Biochemist: The target is the ECF RNA polymerase sigma factor SigW from a Clostridiales bacterium.

Target sequence: MPSEKRKVWFAQTVEEKKHSLYRVALTMLRSTADAEDAVSDAVEATWRQLDNIRIDQALPAYLMRSTINACHANLRKRKRETAADNLEPFLPPMQTETPVWMYLSGLKDKYRLPLMLRFSENMRDEEIAVVLRIPRGTASSHIARGLNILRKQIEKEEKGRG

Starting minibinder: MKKSKAIKRLIKEVEEAYDETEEEIAEARSSGDGDDTDEKIEALLEVLEFFIFLYNLLKEILNN

Predicted complex (target, then binder):
């Protein structure tokens, strides 16, 4: 059972990070209800493992990894159950209607997630590698490739507008 | 050089949207009373966070 100090530390960290976890989950799932469930599941799973998290700096990364894992589980379930009634009853599309957000939404997850973690969550490459369970060099190369893809997409759309 | 123009235009659009959202928050705080106002302000603060993210992303693209 966690000590009172560890319980307080956990609660404070969750409070500090809950909006970050939600932003990532919402980007992945595009459903407010599913994003809330993924964050709740991640917080619960992390609580059950709290005594096994030995390094204090690891808790925010553990929470984010657990959130991403819960999102992937939801997406796999959607794919298996998409035939008739797996459509969300409500998708709030208008919070993501800016032009840059549209380009970001079109990226493959292997590029989009590292960019989100880098520029929305201010993670360094080594932290991103831990969260996504990929080599550090892969995190760096996917960020560079994602930026280049976005640059080219922006340039293409500007010519089309002209 | 052409890429700089497009990215700079998008940065300006994000800055303007950020400023407009900040003004909306300030108006809500000065005139609002009650729980619906607090929910509106929290939603607007999340919109600001997305604009900050987009700004940082575009600045990185511009500086490369």
């Amino acid at each position: 059972m966690p000590s009172e100090k560890r319980k307080v530390w956990f609660a404070q960290t969750v409070e500090e990070k809950k909006h970050s976890l939600y932003r990532v989950a919402l980007t992945m799932l595009r459903s407010t209800a599913d994003a809330e469930d993924a964050v709740s599941d991640a917080v619960e799973a992390t609580w059950r493992q709290l005594d096994n998290i030995r390094i204090d700096q690891a808790l925010p990364a553990y929470l984010m990894r657990s959130t991403i894992n819960a999102c992937h589980a939801n997406l796999r379930k959607r794919k298996r159950e998409t035939a008739a009634d797996n459509l969300e009853p409500f998708l709030p599309p208008m919070q993501t209607e800016t032009p840059v957000w549209m380009y970001l939404s079109g990226l493959k997850d292997k590029y989009r997630l590292p960019l989100m973690l880098r520029f929305s969550e201010n993670m360094r490459d080594e932290e991103i590698a831990v969260v996504l369970r990929i080599p550090r060099g892969t995190a760096s190369s996917h960020i560079a490739r994602g930026l280049n893809i976005l640059r080219k997409q922006i340039e293409k759309e500007e010519k089309g507008r002209g | 050089m052409k890429k700089s123009k497009a990215i700079k235009r998008l940065i300006k659009e994000v800055e303007e949207a950020y400023d407009e959202t900040e003004e909306e928050i300030a108006e809500a705080r000065s005139s609002g009373d009650g729980d619906d106002t607090d929910e509106k302000i929290e939603a607007l603060l999340e919109v600001l966070e997305f604009f900050i993210f987009l700004y940082n992303l575009l600045k990185e693209i511009l500086n490369n």

Every structure and binding outcome discussed here is a computational prediction, not a measurement.

Would the F53Y mutant be preferred over the starting design?

Structural biologist: No, the starting design is predicted to bind better. Phe53, on the binder's second helix, nestles among the target's Leu104, Met116, Phe119 and Ser120. Tyrosine adds only a hydroxyl, yet no reliable bound arrangement emerges. This largely nonpolar pocket probably cannot repay the cost of stripping water from that hydroxyl.

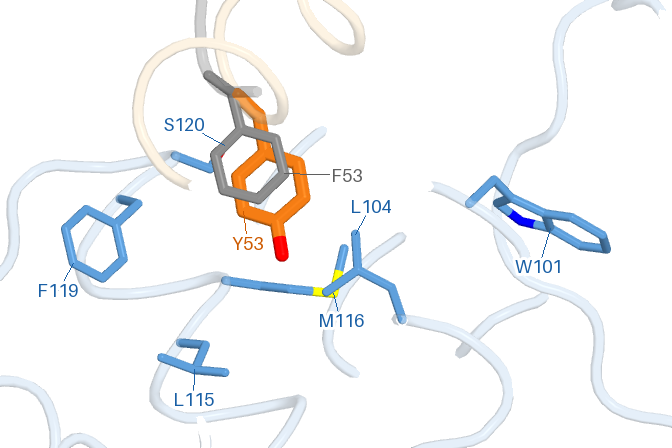
F53Y beside target Leu104, Met116, Phe119 and Ser120, with the old side chain gray, the new one orange and target residues blue. Dashes in these pictures mark polar contacts in a single prediction; some don't hold up in repeat predictions, and the text doesn't count them.

Biochemist: Is F53Y together with L58A an upgrade or a downgrade?

Structural biologist: A large predicted downgrade, again without a dependable complex. Leu58, further along helix 2, normally rests against target Val100. This mutant fares worse than F53Y alone, suggesting that trimming the leucine removes useful hydrophobic contact.

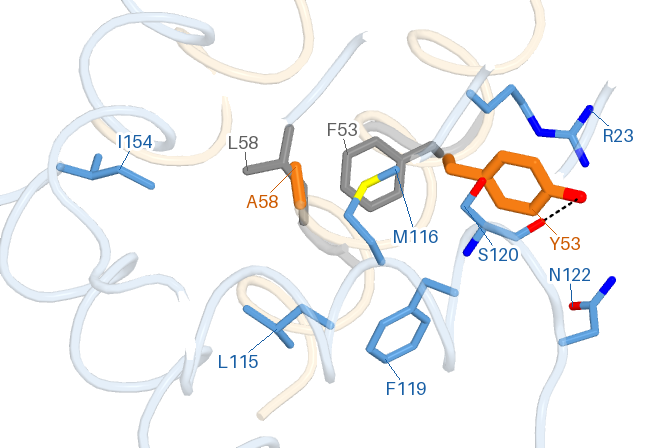
F53Y and L58A, with target residues including Met116, Phe119 and Ile154.

Biochemist: If we make E60D, do we lose affinity?

Structural biologist: Yes, predicted affinity falls. Glu60, on helix 2, lies against the target's Phe119 and Leu147. Aspartate keeps the charge but is one methylene shorter and less favorable in a helix. Either could matter, though the mutant's placement is too uncertain to tell.

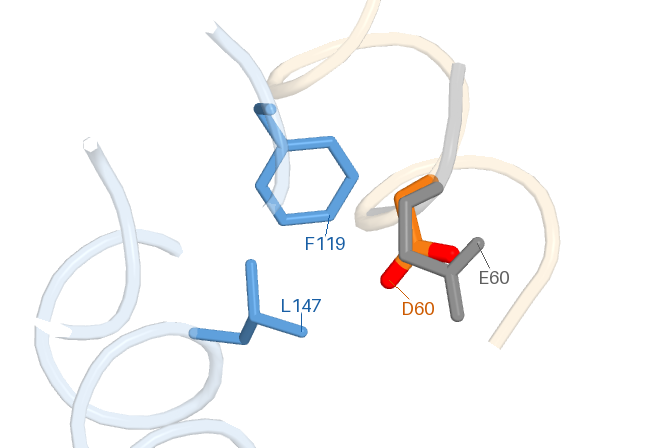
E60D beside target Phe119 and Leu147.

Biochemist: What's the binding outcome of A6V?

Structural biologist: No meaningful shift is predicted, so the starting design remains the current lead. Ala6, on helix 1, touches target Glu158. Valine also reaches target Ile154, but that extra contact brings no evident benefit.

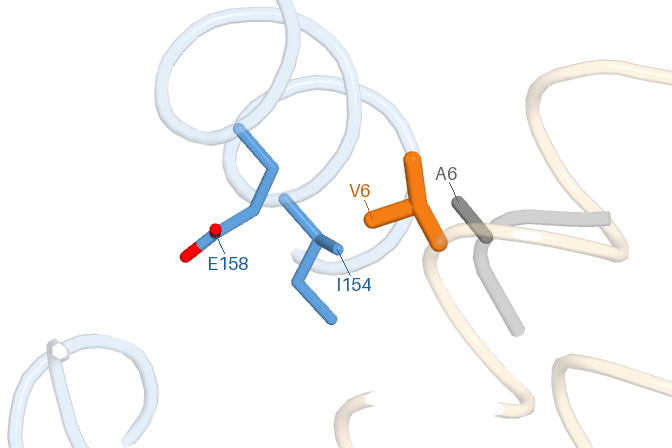
A6V beside target Ile154 and Glu158.

Biochemist: Does F50W strengthen binding?

Structural biologist: Yes, it strengthens modelled binding and becomes the current lead. Phe50, on helix 2, meets the target's Arg23 and Trp101. Tryptophan keeps both and extends to Phe90, Pro93 and Met116, so its larger ring seems to fill a broad hydrophobic patch better. Elsewhere, binder Glu42 gains a hydrogen bond to target His19, and binder Leu54 now touches target Trp101.

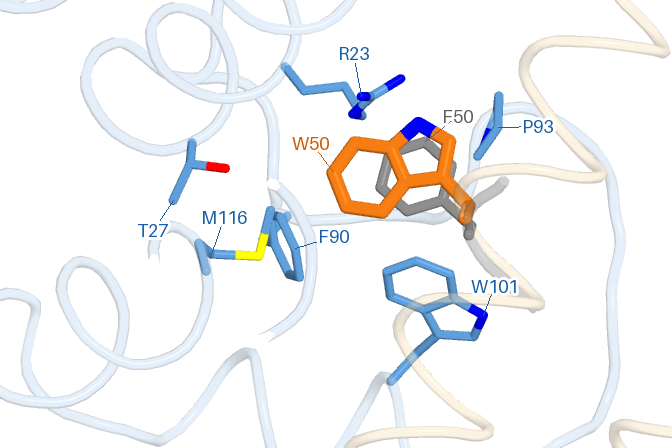
F50W among target Arg23, Phe90, Pro93, Trp101 and Met116.

Biochemist: Would a mutant adding A6Y and I61Y be preferred over the current lead?

Structural biologist: No, the current lead is expected to bind far better. Ile61, near the end of helix 2, fits against the target's Leu147, Leu150 and Arg151, with a backbone hydrogen bond to Arg151. The mutant has no trustworthy binding mode. Tyrosine may be too bulky there, or at binder position 6 beside target Glu158, but the two effects cannot be separated.

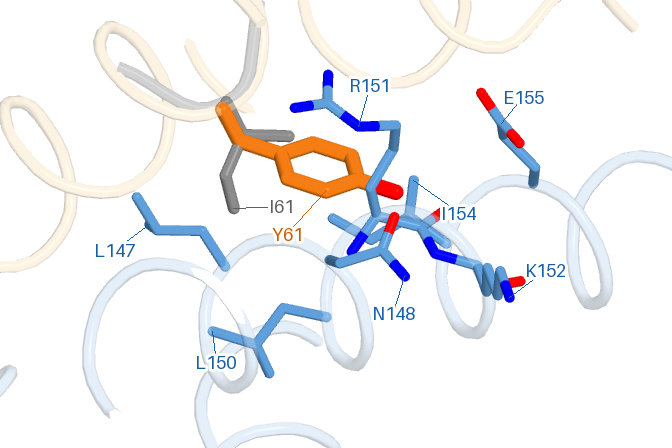
I61Y laid onto the earlier design's pose, near target Leu147, Leu150, Arg151 and Ile154.

Biochemist: Do we lose affinity with A6M?

Structural biologist: Yes, computed affinity drops. Methionine touches the target's Ile154 and Glu158, just as valine does, but the backbone hydrogen bond between binder Ile61 and target Arg151 disappears. Perhaps a long side chain at position 6 nudges this end of the binder out of place, whereas a compact one fits.

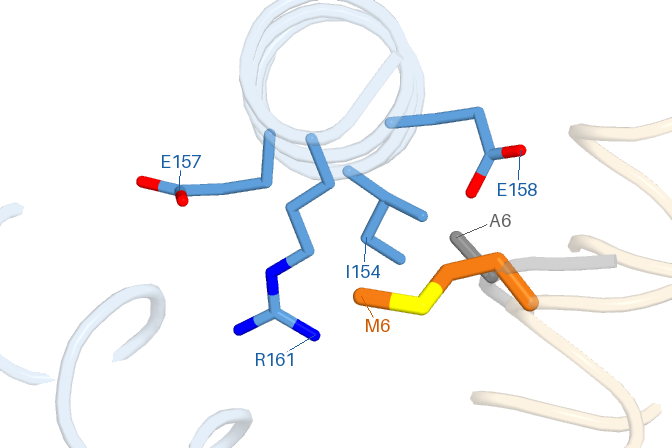
A6M near target Ile154, Glu157, Glu158 and Arg161.

Biochemist: For binding, is K5L an upgrade or a downgrade?

Structural biologist: Neither; the prediction is a sideways move, and the mutation is not kept. Neither lysine nor leucine at this helix 1 position makes lasting contact with the target, which probably explains the indifference.

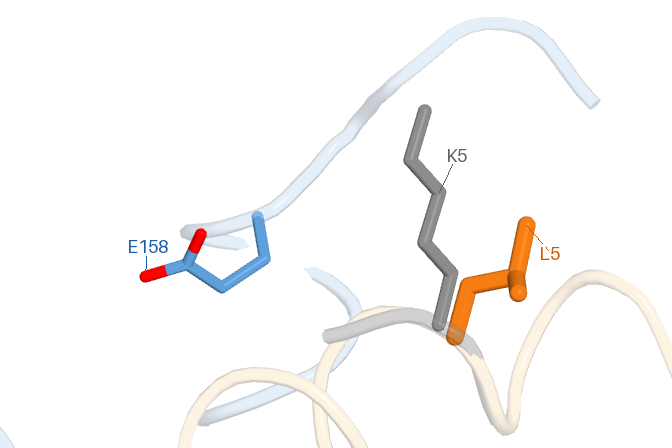
K5L with target Glu158.

Biochemist: What's the outcome of combining I7R and E46I?

Structural biologist: A reduction in predicted binding. Ile7, on helix 1, leans on target Ile154, while arginine finds no consistent partner. On helix 2, replacing Glu46 trades a salt bridge with target Arg23 for contact with target His19. Binder Ile61 picks up target Ile154, but binder Lys3 leaves target Glu155. The lost hydrophobic contact at position 7, the lost charge pair, or both could be responsible.

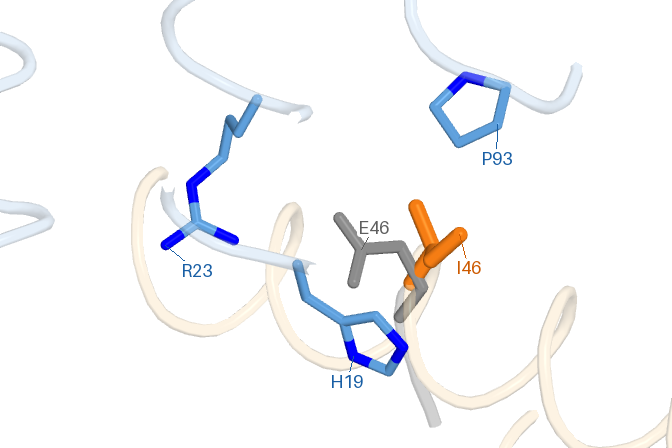
E46I near target His19, Arg23 and Pro93.

Biochemist: Do L54E and N56K together strengthen binding?

Structural biologist: Yes, binding is predicted to strengthen, and both join F50W in the current lead. Leu54, on helix 2, rests on the target's Val100 and Trp101. Glutamate still touches Val100, and it hydrogen-bonds to Thr98 and the backbone of Val100 and Trp101. Backbone amides where a loop enters a helix often lack partners, which may explain why a carboxylate suits this seemingly greasy spot.

Binder Lys56 keeps the asparagine's contact with target Phe119 and adds a hydrogen bond to Asn122. Binder Trp50 also hydrogen-bonds to target Thr98, while binder Glu13 and Val14 replace Leu10 against target Pro99. Neither mutation can take the credit alone.

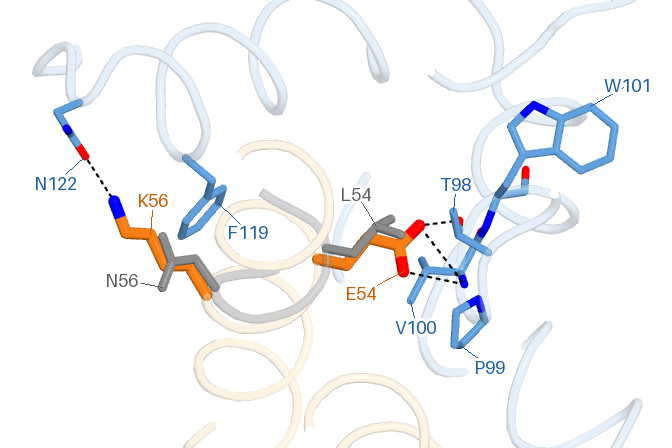
L54E and N56K with target Thr98, Val100, Trp101, Phe119 and Asn122.

Biochemist: Would K56F be preferred over this current lead?

Structural biologist: No, the modelled binding is better with lysine. Phenylalanine cannot form the hydrogen bond to target Asn122 and only grazes target Phe119. Lysine's flexible stem and polar tip appear to serve both neighbors.

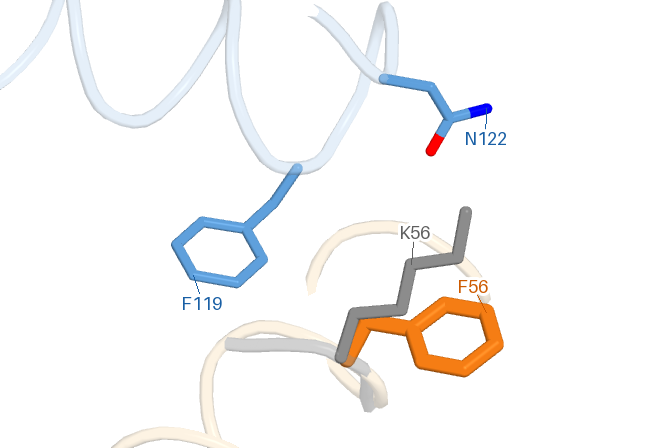
K56F beside target Phe119 and Asn122.

Biochemist: Is R9N with W50F an upgrade or a downgrade?

Structural biologist: A predicted downgrade. Binder Trp50 spans the target's Arg23, Phe90, Pro93, Thr98, Leu104 and Met116, whereas phenylalanine reaches only Arg23 and Leu26 and cannot hydrogen-bond to Thr98. Binder Glu54 also loses its bond to the target's Val100 backbone, although binder Leu10 regains target Pro99 and binder Glu46 pairs with Arg23.

Arg9, on helix 1, only brushes target Glu158, and asparagine holds no contact. Given the earlier F50W result, position 50 is the likelier cause, though R9N may contribute.

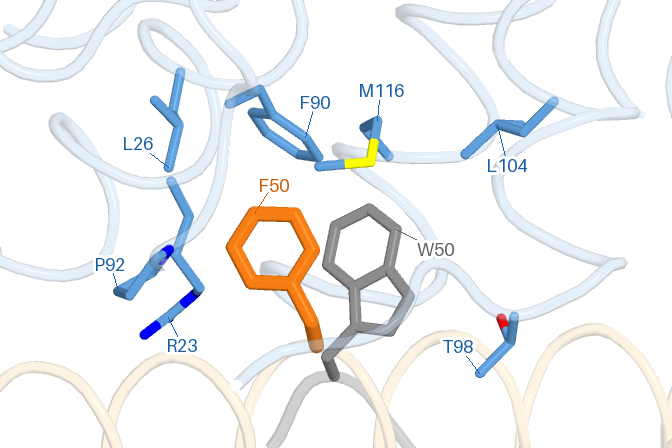
W50F among target Arg23, Leu26, Phe90, Thr98, Leu104 and Met116.

Biochemist: If we make K56S and E60F, do we lose affinity?

Structural biologist: Yes, affinity is expected to fall. Binder Ser56 loses the hydrogen bond to target Asn122 and scarcely reaches Phe119. Binder Phe60 keeps the glutamate's target neighbors, Phe119 and Leu147, while binder Leu57 slips away from target Leu104 and Leu115. The loss at position 56 echoes K56F, but either mutation could be costly.

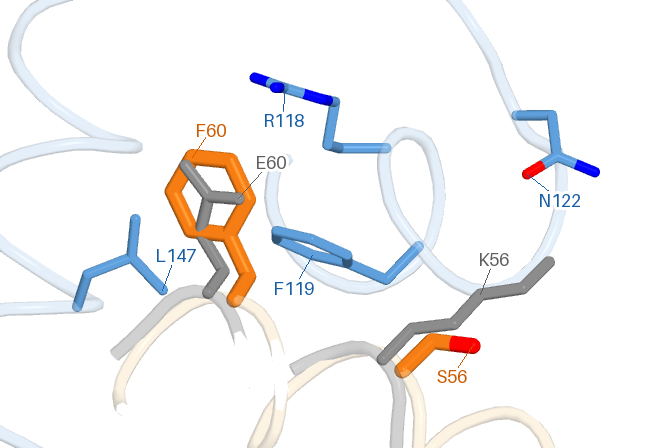
E60F and K56S near target Phe119, Asn122 and Leu147.

Biochemist: What does F51Y do to binding?

Structural biologist: It makes no meaningful predicted difference, so Phe51 stays. This helix 2 ring touches target Thr98, and tyrosine adds neighboring Pro99. A hydroxyl seems easier to accommodate beside this loop than in the pocket around binder Phe53.

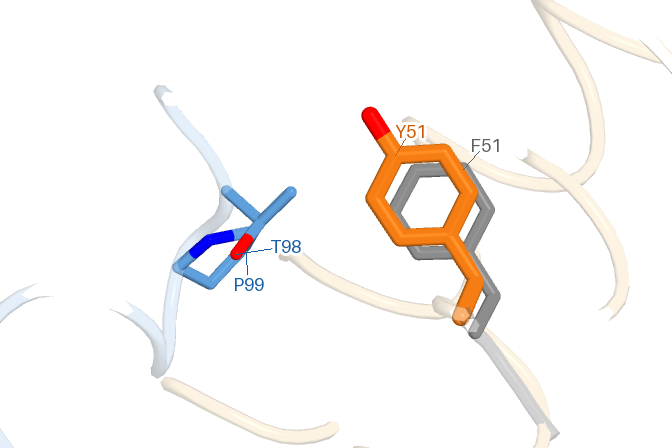
F51Y beside target Thr98 and Pro99.

Biochemist: Does E49H strengthen binding?

Structural biologist: Yes, computed binding improves, making this mutant the current lead. Glu49, on helix 2, forms a salt bridge with target Arg23. Histidine instead lies against that arginine and hydrogen-bonds to it, as well as to the side chain and backbone of target Ser120. Binder Glu46 takes over the salt bridge, so the gain plausibly comes from adding hydrogen bonds while Arg23 keeps an acidic partner.

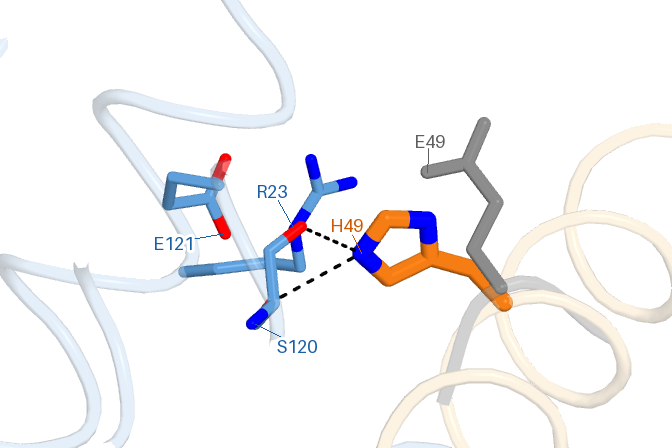
E49H beside target Arg23, Ser120 and Glu121.

Biochemist: Would E20R be preferred over the current lead?

Structural biologist: No, neither is predicted to bind better, and Glu20 stays. This helix 1 position has no persistent target contact with either residue, so the charge reversal appears to go unfelt.

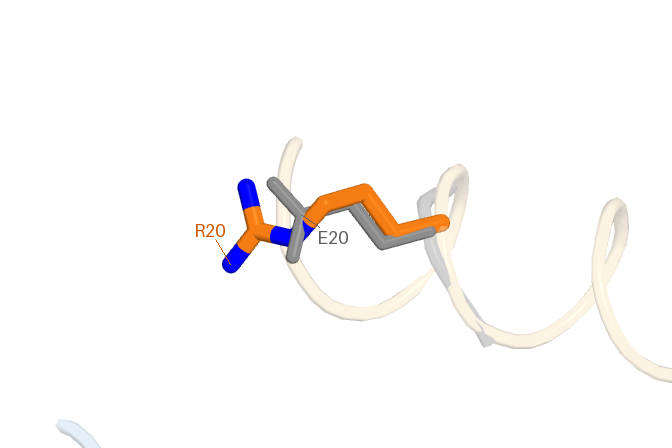
E20R, with no target residue close enough to be drawn.

Biochemist: Which design is best overall?

Structural biologist: The one carrying E49H, F50W, L54E and N56K. It is predicted to bind far better than the starting design, with a confidently modelled interface.

Its sequence is: MKKSKAIKRLIKEVEEAYDETEEEIAEARSSGDGDDTDEKIEALLEVLHWFIFEYKLLKEILNN

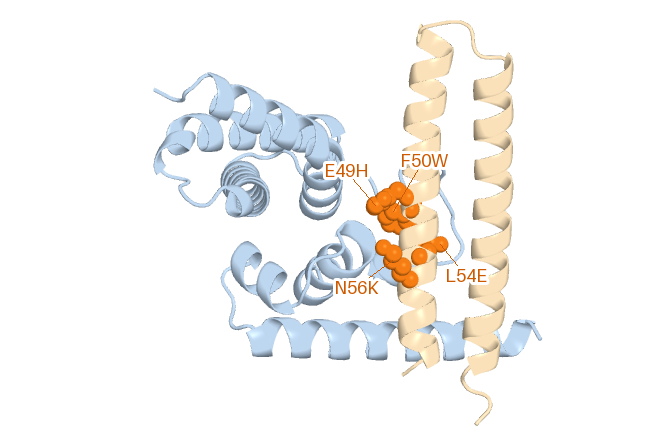
The whole final complex, with the target pale blue, the binder pale orange and side chains that differ from the start as orange spheres.

Biochemist: So what does this target want from a binder?

Structural biologist: The predictions favor an interface carried mainly by helix 2. Its hydrophobic center has tryptophan at 50, reaching the target's Phe90, Pro93 and Met116, and phenylalanine at 53, against Leu104, Met116 and Phe119. The binder's Leu57, Leu58 and Ile61 extend that surface, while Ile7 and Leu10 on helix 1 cover target Ile154.

Around that center, they favor polar side chains with specific partners: glutamate at 46 for target Arg23, histidine at 49 for Arg23 and Ser120, glutamate at 54 for Thr98 and the Val100 and Trp101 backbone, and lysine at 56 for Asn122. The support for Glu54 comes only in combination with Lys56.

They disfavor tyrosine at 53, aspartate at 60, methionine at 6 and phenylalanine at 56. Double mutants also cast suspicion on shrinking residues 50, 56 or 58, enlarging Ile61, and replacing Ile7 or Glu46. Mutations away from the interface, at 5 and 20, offer no predicted gain.